The target is a retropepsin-like domain-containing protein from Archaea.

Target sequence: MALSYKFKRFRLEDGTYTKRPIIDIILKNDDKSLEFGAILDSGSDITTIPKAVADYLELKTEDKEVEMVGYKGKGKVKQSRITIIFKSKVQRQDEILSRVPVAIMQDPEEQDIIIGTSGVFEHFKIVFNDTKNIILTRLINF

Starting binder, a 78-residue minibinder: DERIERLFARARDEASVKAAADELRRIGRERGLADPETGRQYSDDVYVDYEPDADIVQVIYRDEQGRARLKVFNLSAQ

Computed backbone of the complex, before any changes:
């Protein structure tokens, strides 16, 4: 199955524009879910989510905070697992990944949702068509 | 256009944060936006967390398309 997303324009602080690979996902834990735009980032090892998102979803977390070096530098995180649903625009054939490892950012000012490689990229063939399209094709498990 | 900044601009304590959150919920109900599958009002998905030691409010709300948004306010900067 193939999912297609377009890059979205973002205005930088200096007034110029960039395109970012923002994909529409549902974050789910049991009966609670939120649909978010998330940054698809092949340079991040683990998916990160804001503390408020994890709290709303009532994710069960390890109590121990650990230091994580991420794309914004160092920060404290708590580890958990989450279900990520990649919505299909056509045919309603969503792709569901269960028990994806996540790092919950403890800094309350962190607002970004970043999809990292662990538990995600091994399930898809991912094609970045220049800065226009992102195509995710679910790999067949054998 | 969501003007959530105005709602939280004068928030200073738990009571004023709750009042701003309740107003955000009221505005959302007035708009009548709901999940087409469940019928649940998007205003019912408003989540507010006030961190008094850091003087920060975190707000999760739904936009007109039903997509969740997170906004963080630093009350010490107001």
């Amino acid at each position: 199955m193939a999912l297609s997303y377009k890059f979205k324009r973002f205005r930088l602080e200096d007034g110029t524009y960039t395109k970012r690979p923002i994909i529409d996902i549902i974050l789910k834990n049991d009966d609670k879910s939120l649909e978010f735009g998330a940054i698809l980032d092949s340079g991040s090892d683990i998916t990160t989510i804001p503390k408020a998102v994890a709290d709303y979803l009532e994710l069960k977390t390890e109590d121990k905070e650990v230091e994580m070096v991420g794309y914004k530098g160092k920060g404290k995180v708590k580890q958990s697992r989450i279900t990520i649903i990649f919505k299909s625009k056509v045919q309603r054939q969503d792709e569901i990944l269960s028990r994806v490892p996540v790092a919950i950012m403890q800094d309350p000012e962190e607002q970004d949702i970043i999809i990292g490689t662990s538990g995600v990229f091994e399930h898809f063939k991912i094609v970045f068509n220049d800065t226009k399209n992102i195509i995710l094709t679910r790999l067949i498990n054998f | 256009d969501e003007r959530i900044e105005r709602l939280f601009a004068r928030a200073r304590d738990e009571a004023s944060v709750k009042a701003a959150a309740d107003e955000l919920r009221r505005i959302g109900r007035e708009r009548g936006l709901a999940d087409p599958e469940t019928g649940r009002q998007y205003s019912d998905d408003v989540y507010v967390d006030y961190e008094p030691d850091a003087d920060i409010v975190q707000v999760i709300y739904r936009d007109e398309q039903g997509r969740a948004r997170l906004k963080v306010f630093n009350l010490s900067a107001q």

All structures and effects on binding here are computed predictions, and none has been measured.

## Design 1: E51D + I60V

E51D + I60V appears detrimental to predicted binding. In the starting design, our first template, binder E51 forms a salt bridge with target K51, while I60, on the binder's second strand, rests against target L34, A52 and V53.

Both mutations shorten a side chain by one carbon, which could put those partners out of reach. The variant has no reliable modelled pose, and the two effects can't be separated. The template stays.

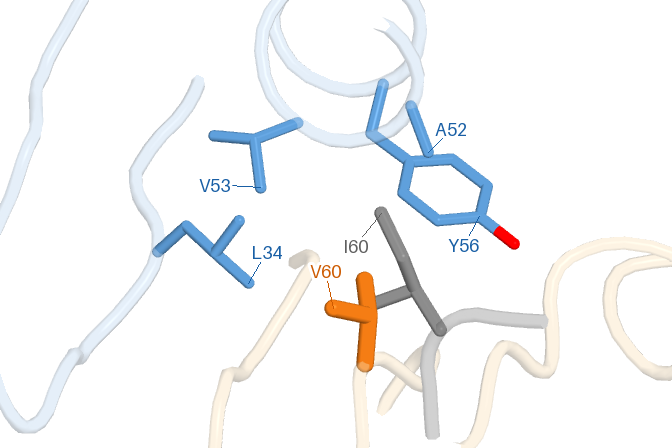
I60V near target L34, A52, V53 and Y56, with the old side chain gray, the new one orange and the target's residues blue. Only one of the repeated predictions is pictured each time, with dashes for its possible hydrogen bonds; some don't hold up in repeat predictions, and the text doesn't count them.

## Design 2: Y47F

Predicted engagement of the target wanes with Y47F. Y47 sits on the binder's first strand and lies against a target helix at A52, D55 and Y56. Phenylalanine keeps the ring and drops only the hydroxyl, yet the complex can no longer be modelled with confidence. The starting contacts don't explain why, and we keep tyrosine.

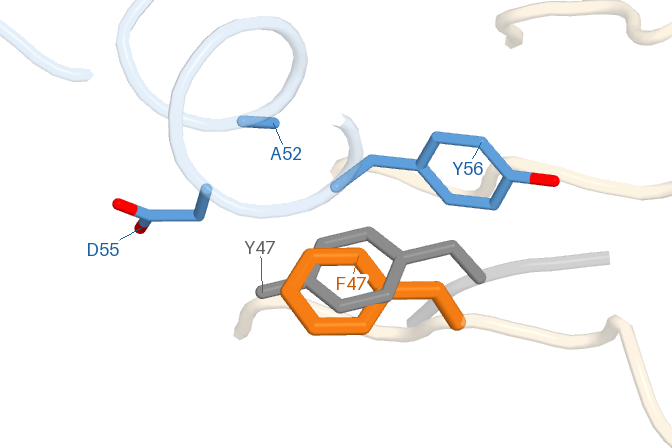
Y47F beside target A52, D55 and Y56.

## Design 3: A68V + V72H

What A68V + V72H does, basically, is reduce predicted binding. Both positions are on the binder's third strand. A68 makes a backbone hydrogen bond with target E35 and tucks its methyl against L34 and F36, while binder V72 touches target Q111.

Valine might crowd the paired strands, or histidine might fit poorly against Q111. With no trustworthy pose, either remains possible. Neither mutation is kept.

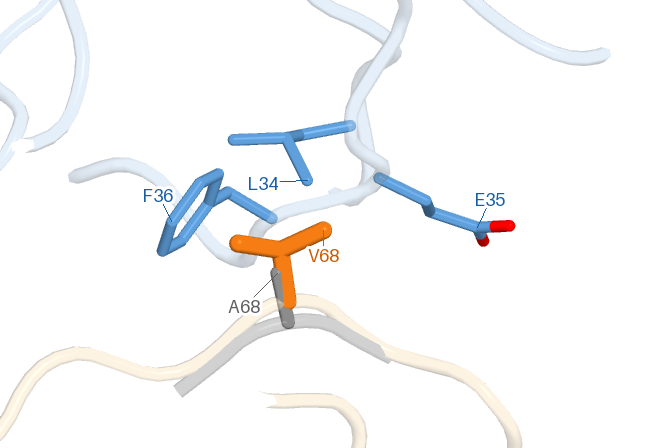
A68V, overlaid on the earlier design's pose, with target L34, E35 and F36.

## Design 4: I60K + R69F

The predicted consequence of I60K + R69F is weaker binding. Lysine brings a charge to the nonpolar patch of target L34, A52 and V53, where shedding its water would be costly. R69, on the binder's third strand, only grazes target F36.

That makes I60K the likelier suspect, but the mutations come together and the binder's placement is uncertain. The template is unchanged.

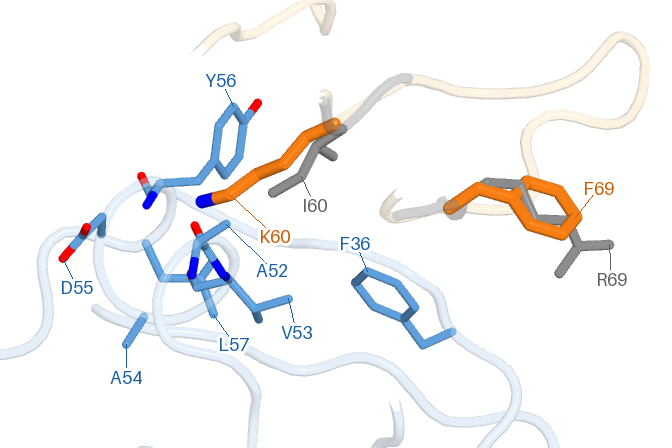
I60K + R69F, overlaid on the earlier design's pose, with target F36 and residues A52 through L57.

## Design 5: Q58Y

If Q58Y is applied to the binder, predicted binding stays about flat. Q58, on the second strand, touches both A52 in the target's helix and P108 in a target loop. Tyrosine keeps only the A52 contact, and binder Y47 loses its own contact with A52.

The larger ring seems to be tolerated without adding anything useful, so glutamine stays.

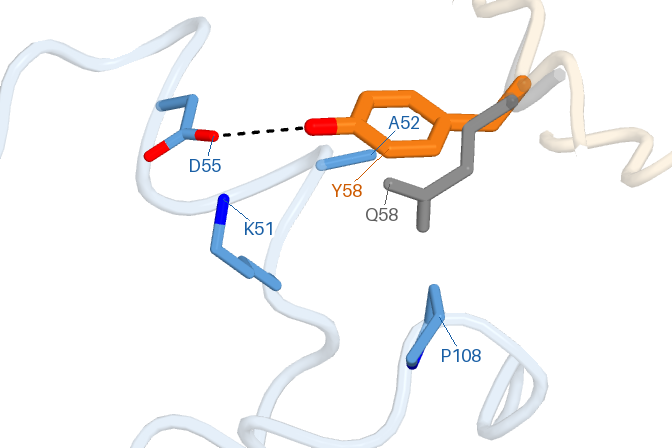
Q58Y among target K51, A52, D55 and P108.

## Design 6: V72Q

Carrying V72Q, the binder is expected to attach less firmly. The template's valine rests on target Q111. Glutamine could in principle hydrogen bond there, but no convincing pose emerges.

Valine is compact and well suited to a β-strand, and a longer, more flexible polar side chain may give up both advantages. That would also fit the earlier design containing V72H. We keep valine.

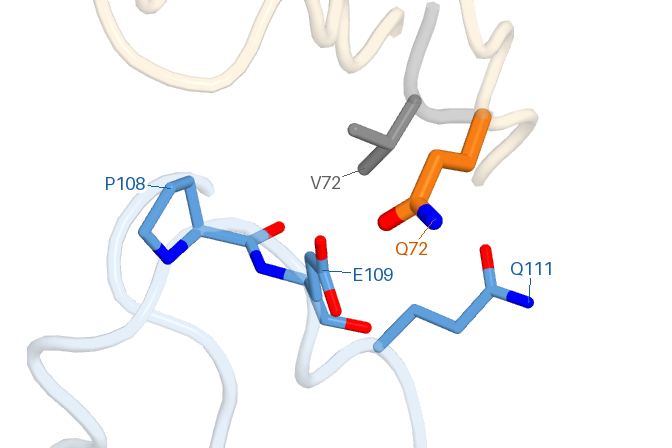
V72Q near target P108, E109 and Q111.

## Design 7: A68G

A68G appears highly beneficial to predicted binding. Removing the methyl costs this position its contacts with target L34 and F36, but the backbone hydrogen bond to E35 survives.

The surroundings shift too. Binder R62 trades a hydrogen bond to the backbone of target S33 for packing against L34, which binder I60 no longer touches. Binder D49 also escapes its close approach to the negative charge of target D55.

One reading is that even a methyl is slightly too much where the strands meet, and glycine lets them settle. This is consistent with the design containing A68V. A68G becomes the template.

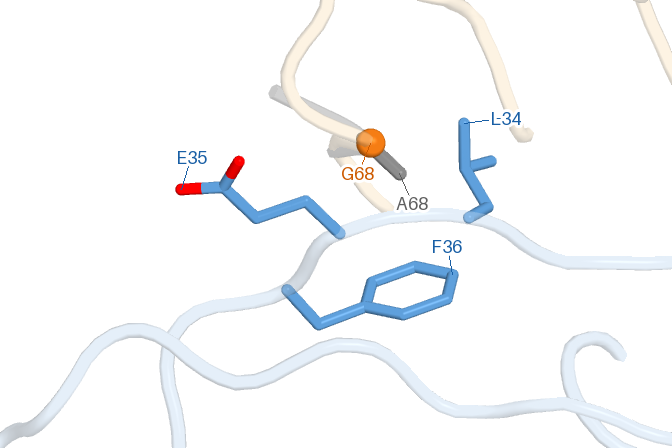
A68G opposite target L34, E35 and F36.

## Design 8: G66L

Predicted engagement of the target falls sharply with G66L. G66 lies on the binder's third strand, just brushing target L34, and the leucine variant can't be placed with confidence.

So slight a contact doesn't explain the drop. Leucine may be too bulky here, or the backbone may need a shape that glycine adopts more easily. G66 stays.

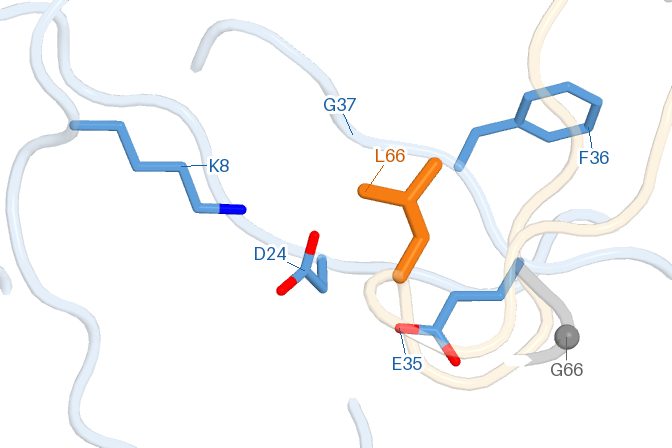
G66L, overlaid on the earlier design's pose, with target K8, D24, E35, F36 and G37.

## Design 9: I60H + N74S

What I60H + N74S does is greatly reduce predicted binding. In the current template, I60 nestles against target A52, V53 and Y56, and N74, on the binder's third strand, hydrogen bonds to target E109.

Histidine puts a polar ring on a greasy surface, and serine may be too short to reach E109. No dependable pose tells us which matters more, and both are dropped.

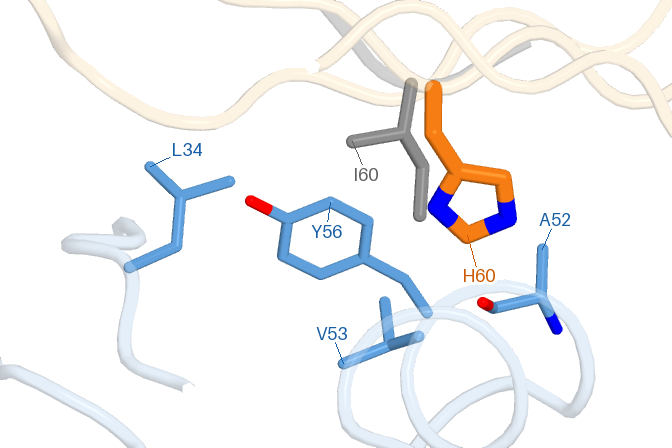
I60H, overlaid on the earlier design's pose, with target L34, A52, V53 and Y56.

## Design 10: Q58L

Q58L has a large predicted consequence: much weaker binding, with no well-defined pose. In this template, Q58 touches target A52 and P108 and also hydrogen bonds to the P108 backbone.

Leucine is similar in size but can't make that bond. Since tyrosine was tolerated on the starting design, the position may need a polar group rather than glutamine specifically, although the two templates differ. Q58 stays.

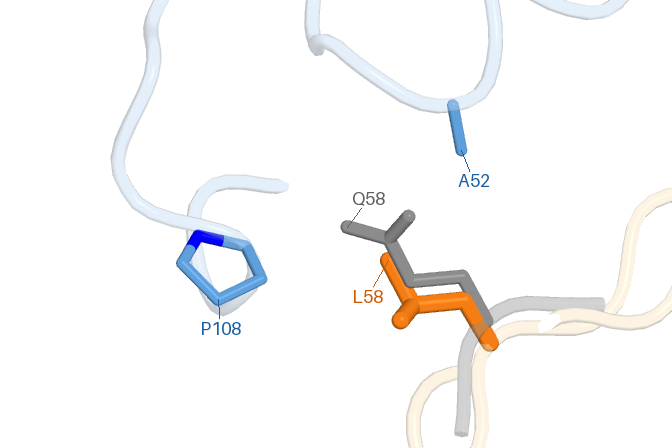
Q58L next to target A52 and P108.

## Design 11: R67G + G68S

If R67G + G68S is applied, predicted binding goes down steeply. Binder R67 forms salt bridges with target D24 and E35, despite sitting near the positive charge of K8. G68 makes the adjacent backbone bond to E35.

Glycine at 67 removes any chance of those salt bridges, and serine puts a side chain back at 68. Either could account for the loss, and the model finds no clear pose. The template stands.

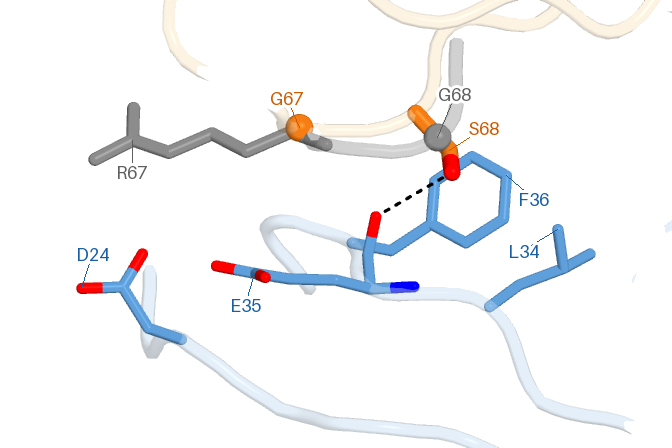
R67G + G68S facing target D24, L34, E35 and F36.

## Design 12: Y47F

Carrying Y47F, the current template is predicted to attach more firmly. The ring still lies on target D55 and Y56, though it gives up the A52 contact and tyrosine's hydrogen bond to D55. Binder D49 now touches target A52, at the price of nearing D55 again, and binder E51 packs against target P108.

The gain may come from this resettling of the first strand. The same mutation lowered predicted binding before A68G was present, so its effect depends on context. Y47F joins the template.

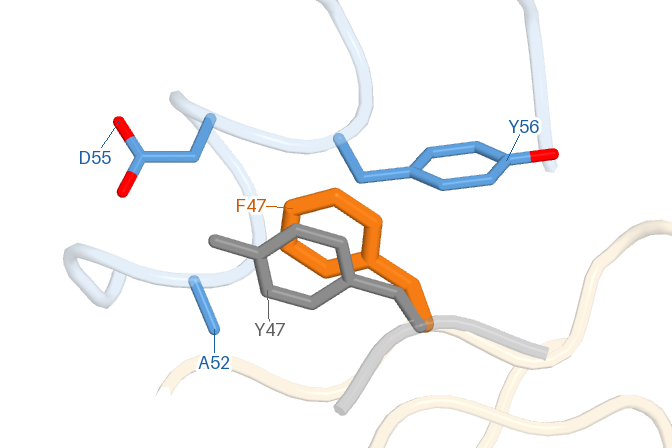
Y47F against target A52, D55 and Y56.

## Design 13: R62Q

R62Q appears strongly detrimental to predicted binding. On the binder's second strand, glutamine still touches target L34 as arginine did. The losses are elsewhere: binder D49 leaves target A52, E51 leaves target P108, and Q58 loses its hydrogen bond to the P108 backbone.

Arginine's length or charge may help hold the whole sheet in position. R62 stays.

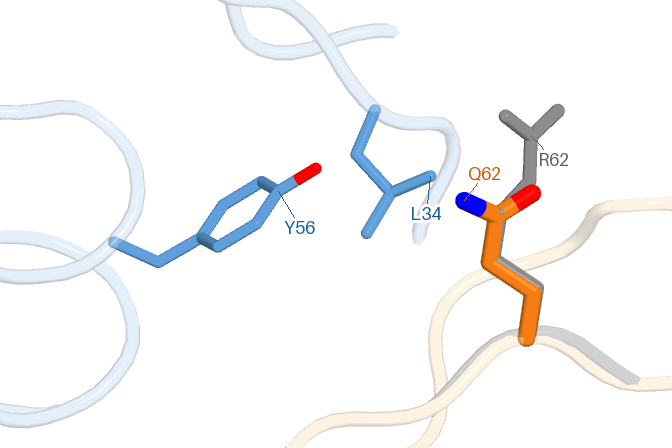
R62Q near target L34 and Y56.

## Design 14: E51F + A54S

Predicted engagement of the target intensifies with E51F + A54S. In the template, binder E51 touches target P108 and no longer has its original salt bridge. Phenylalanine keeps P108 and adds packing against target K51. Aromatic rings suit both proline and the hydrocarbon stretch of lysine.

Position 54, in a binder loop, only skims P108 as either alanine or serine. The contacts point toward F51, but neither mutation is tested alone. Both enter the template.

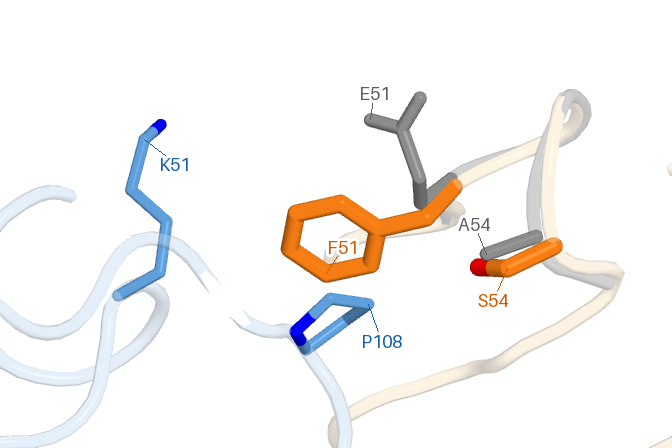
E51F + A54S beside target K51 and P108.

## Design 15: R62Q + R67I

What R62Q + R67I does is lower predicted binding. Q62 retains the contact with target L34. Binder R67, which in this template rests on target E35 without a salt bridge, becomes an isoleucine that touches both E35 and F36 and brings no charge near K8.

Binder F47 also gains target A52, I60 gains target F36, and binder R40 moves away from the like charge of target K32. These changes look favorable, so the contacts don't explain the decline. The template stays.

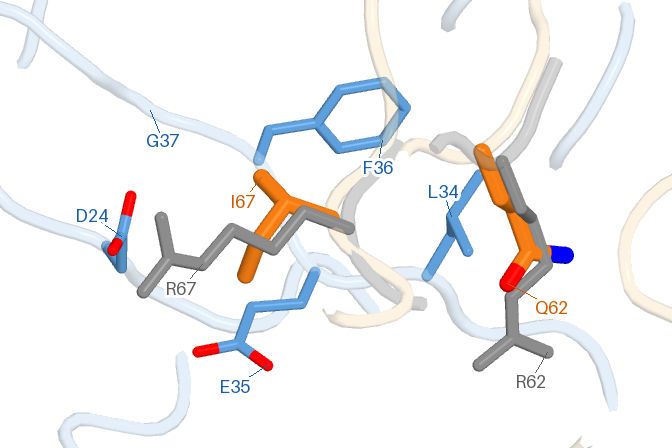
R62Q + R67I with target D24 and residues L34 through G37.

## Design 16: R62Q

The predicted consequence of R62Q alone is much weaker binding. Target L34 is still contacted, and the only other change is that binder R67 is no longer close to target K8, which doesn't account for the loss.

Arginine has now beaten glutamine on two templates. The milder drop in the previous design suggests that R67I partly offsets R62Q, though R67I is never tried by itself. We keep R62.

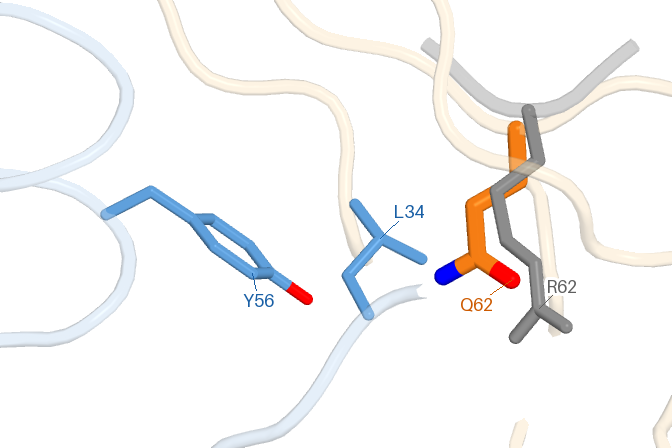
R62Q alongside target L34 and Y56.

## Design 17: F47Y

If F47Y is applied, predicted binding stays roughly level. Either ring lies on target D55 and Y56, and the restored hydroxyl forms no hydrogen bond.

The preference at binder position 47 has now gone from tyrosine to phenylalanine to neither, suggesting that the hydroxyl's value depends on the rest of the interface. F47 remains.

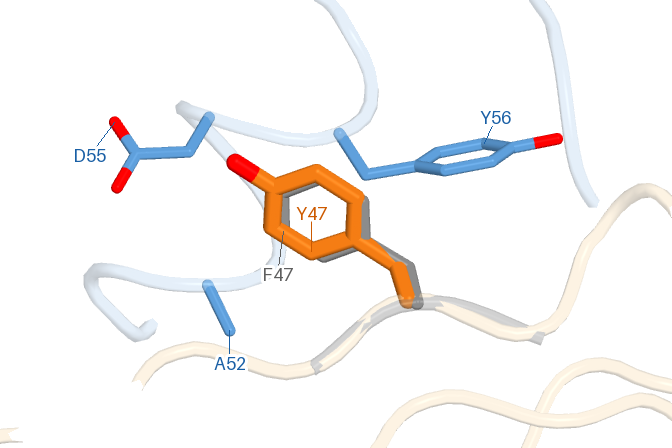
F47Y beside target A52, D55 and Y56.

## What this target wants

The best design overall is Design 14, which carries Y47F + E51F + A54S + A68G. It has a confidently modelled interface and is predicted to bind far better than the start.

Final sequence: DERIERLFARARDEASVKAAADELRRIGRERGLADPETGRQYSDDVFVDYFPDSDIVQVIYRDEQGRGRLKVFNLSAQ

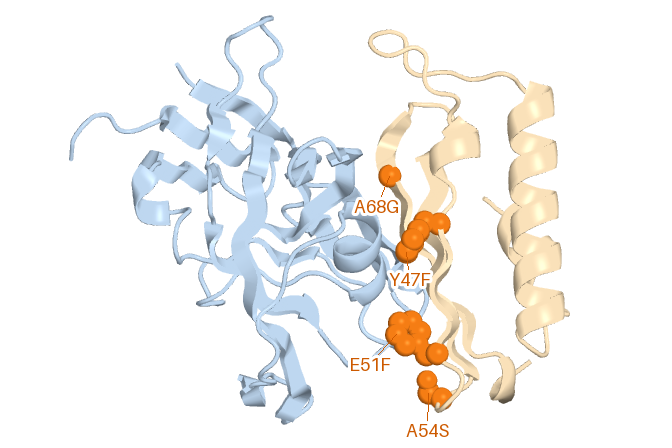
The whole final complex, with the target pale blue, the binder pale orange and the side chains that differ from the start as orange spheres.

The predictions favor a binder sheet that pairs with the target's strand at E35 and covers the neighboring helix and loop. At the pairing, they favor glycine at binder position 68, the largest gain of the series. They also favor keeping G66, and R62 against target L34.

Over the target's helix, they favor an aromatic ring at binder position 47 on D55 and Y56, and isoleucine at 60 on A52, V53 and Y56. Every design replacing I60 fares worse, though each has a second mutation. Toward the target's loop, they favor F51 (tested only with S54) spanning K51 and P108, Q58 hydrogen bonding to the backbone of A52, P108 and E110, and V72 on Q111. Binder D45, I56 and L70 also contact the target but are never varied.

The predictions argue against leucine at binder positions 58 and 66, glutamine at 62 and 72, and probably any side chain at 68. They also argue against choosing by contacts alone, since removing a methyl that touches the target gives the biggest predicted improvement here.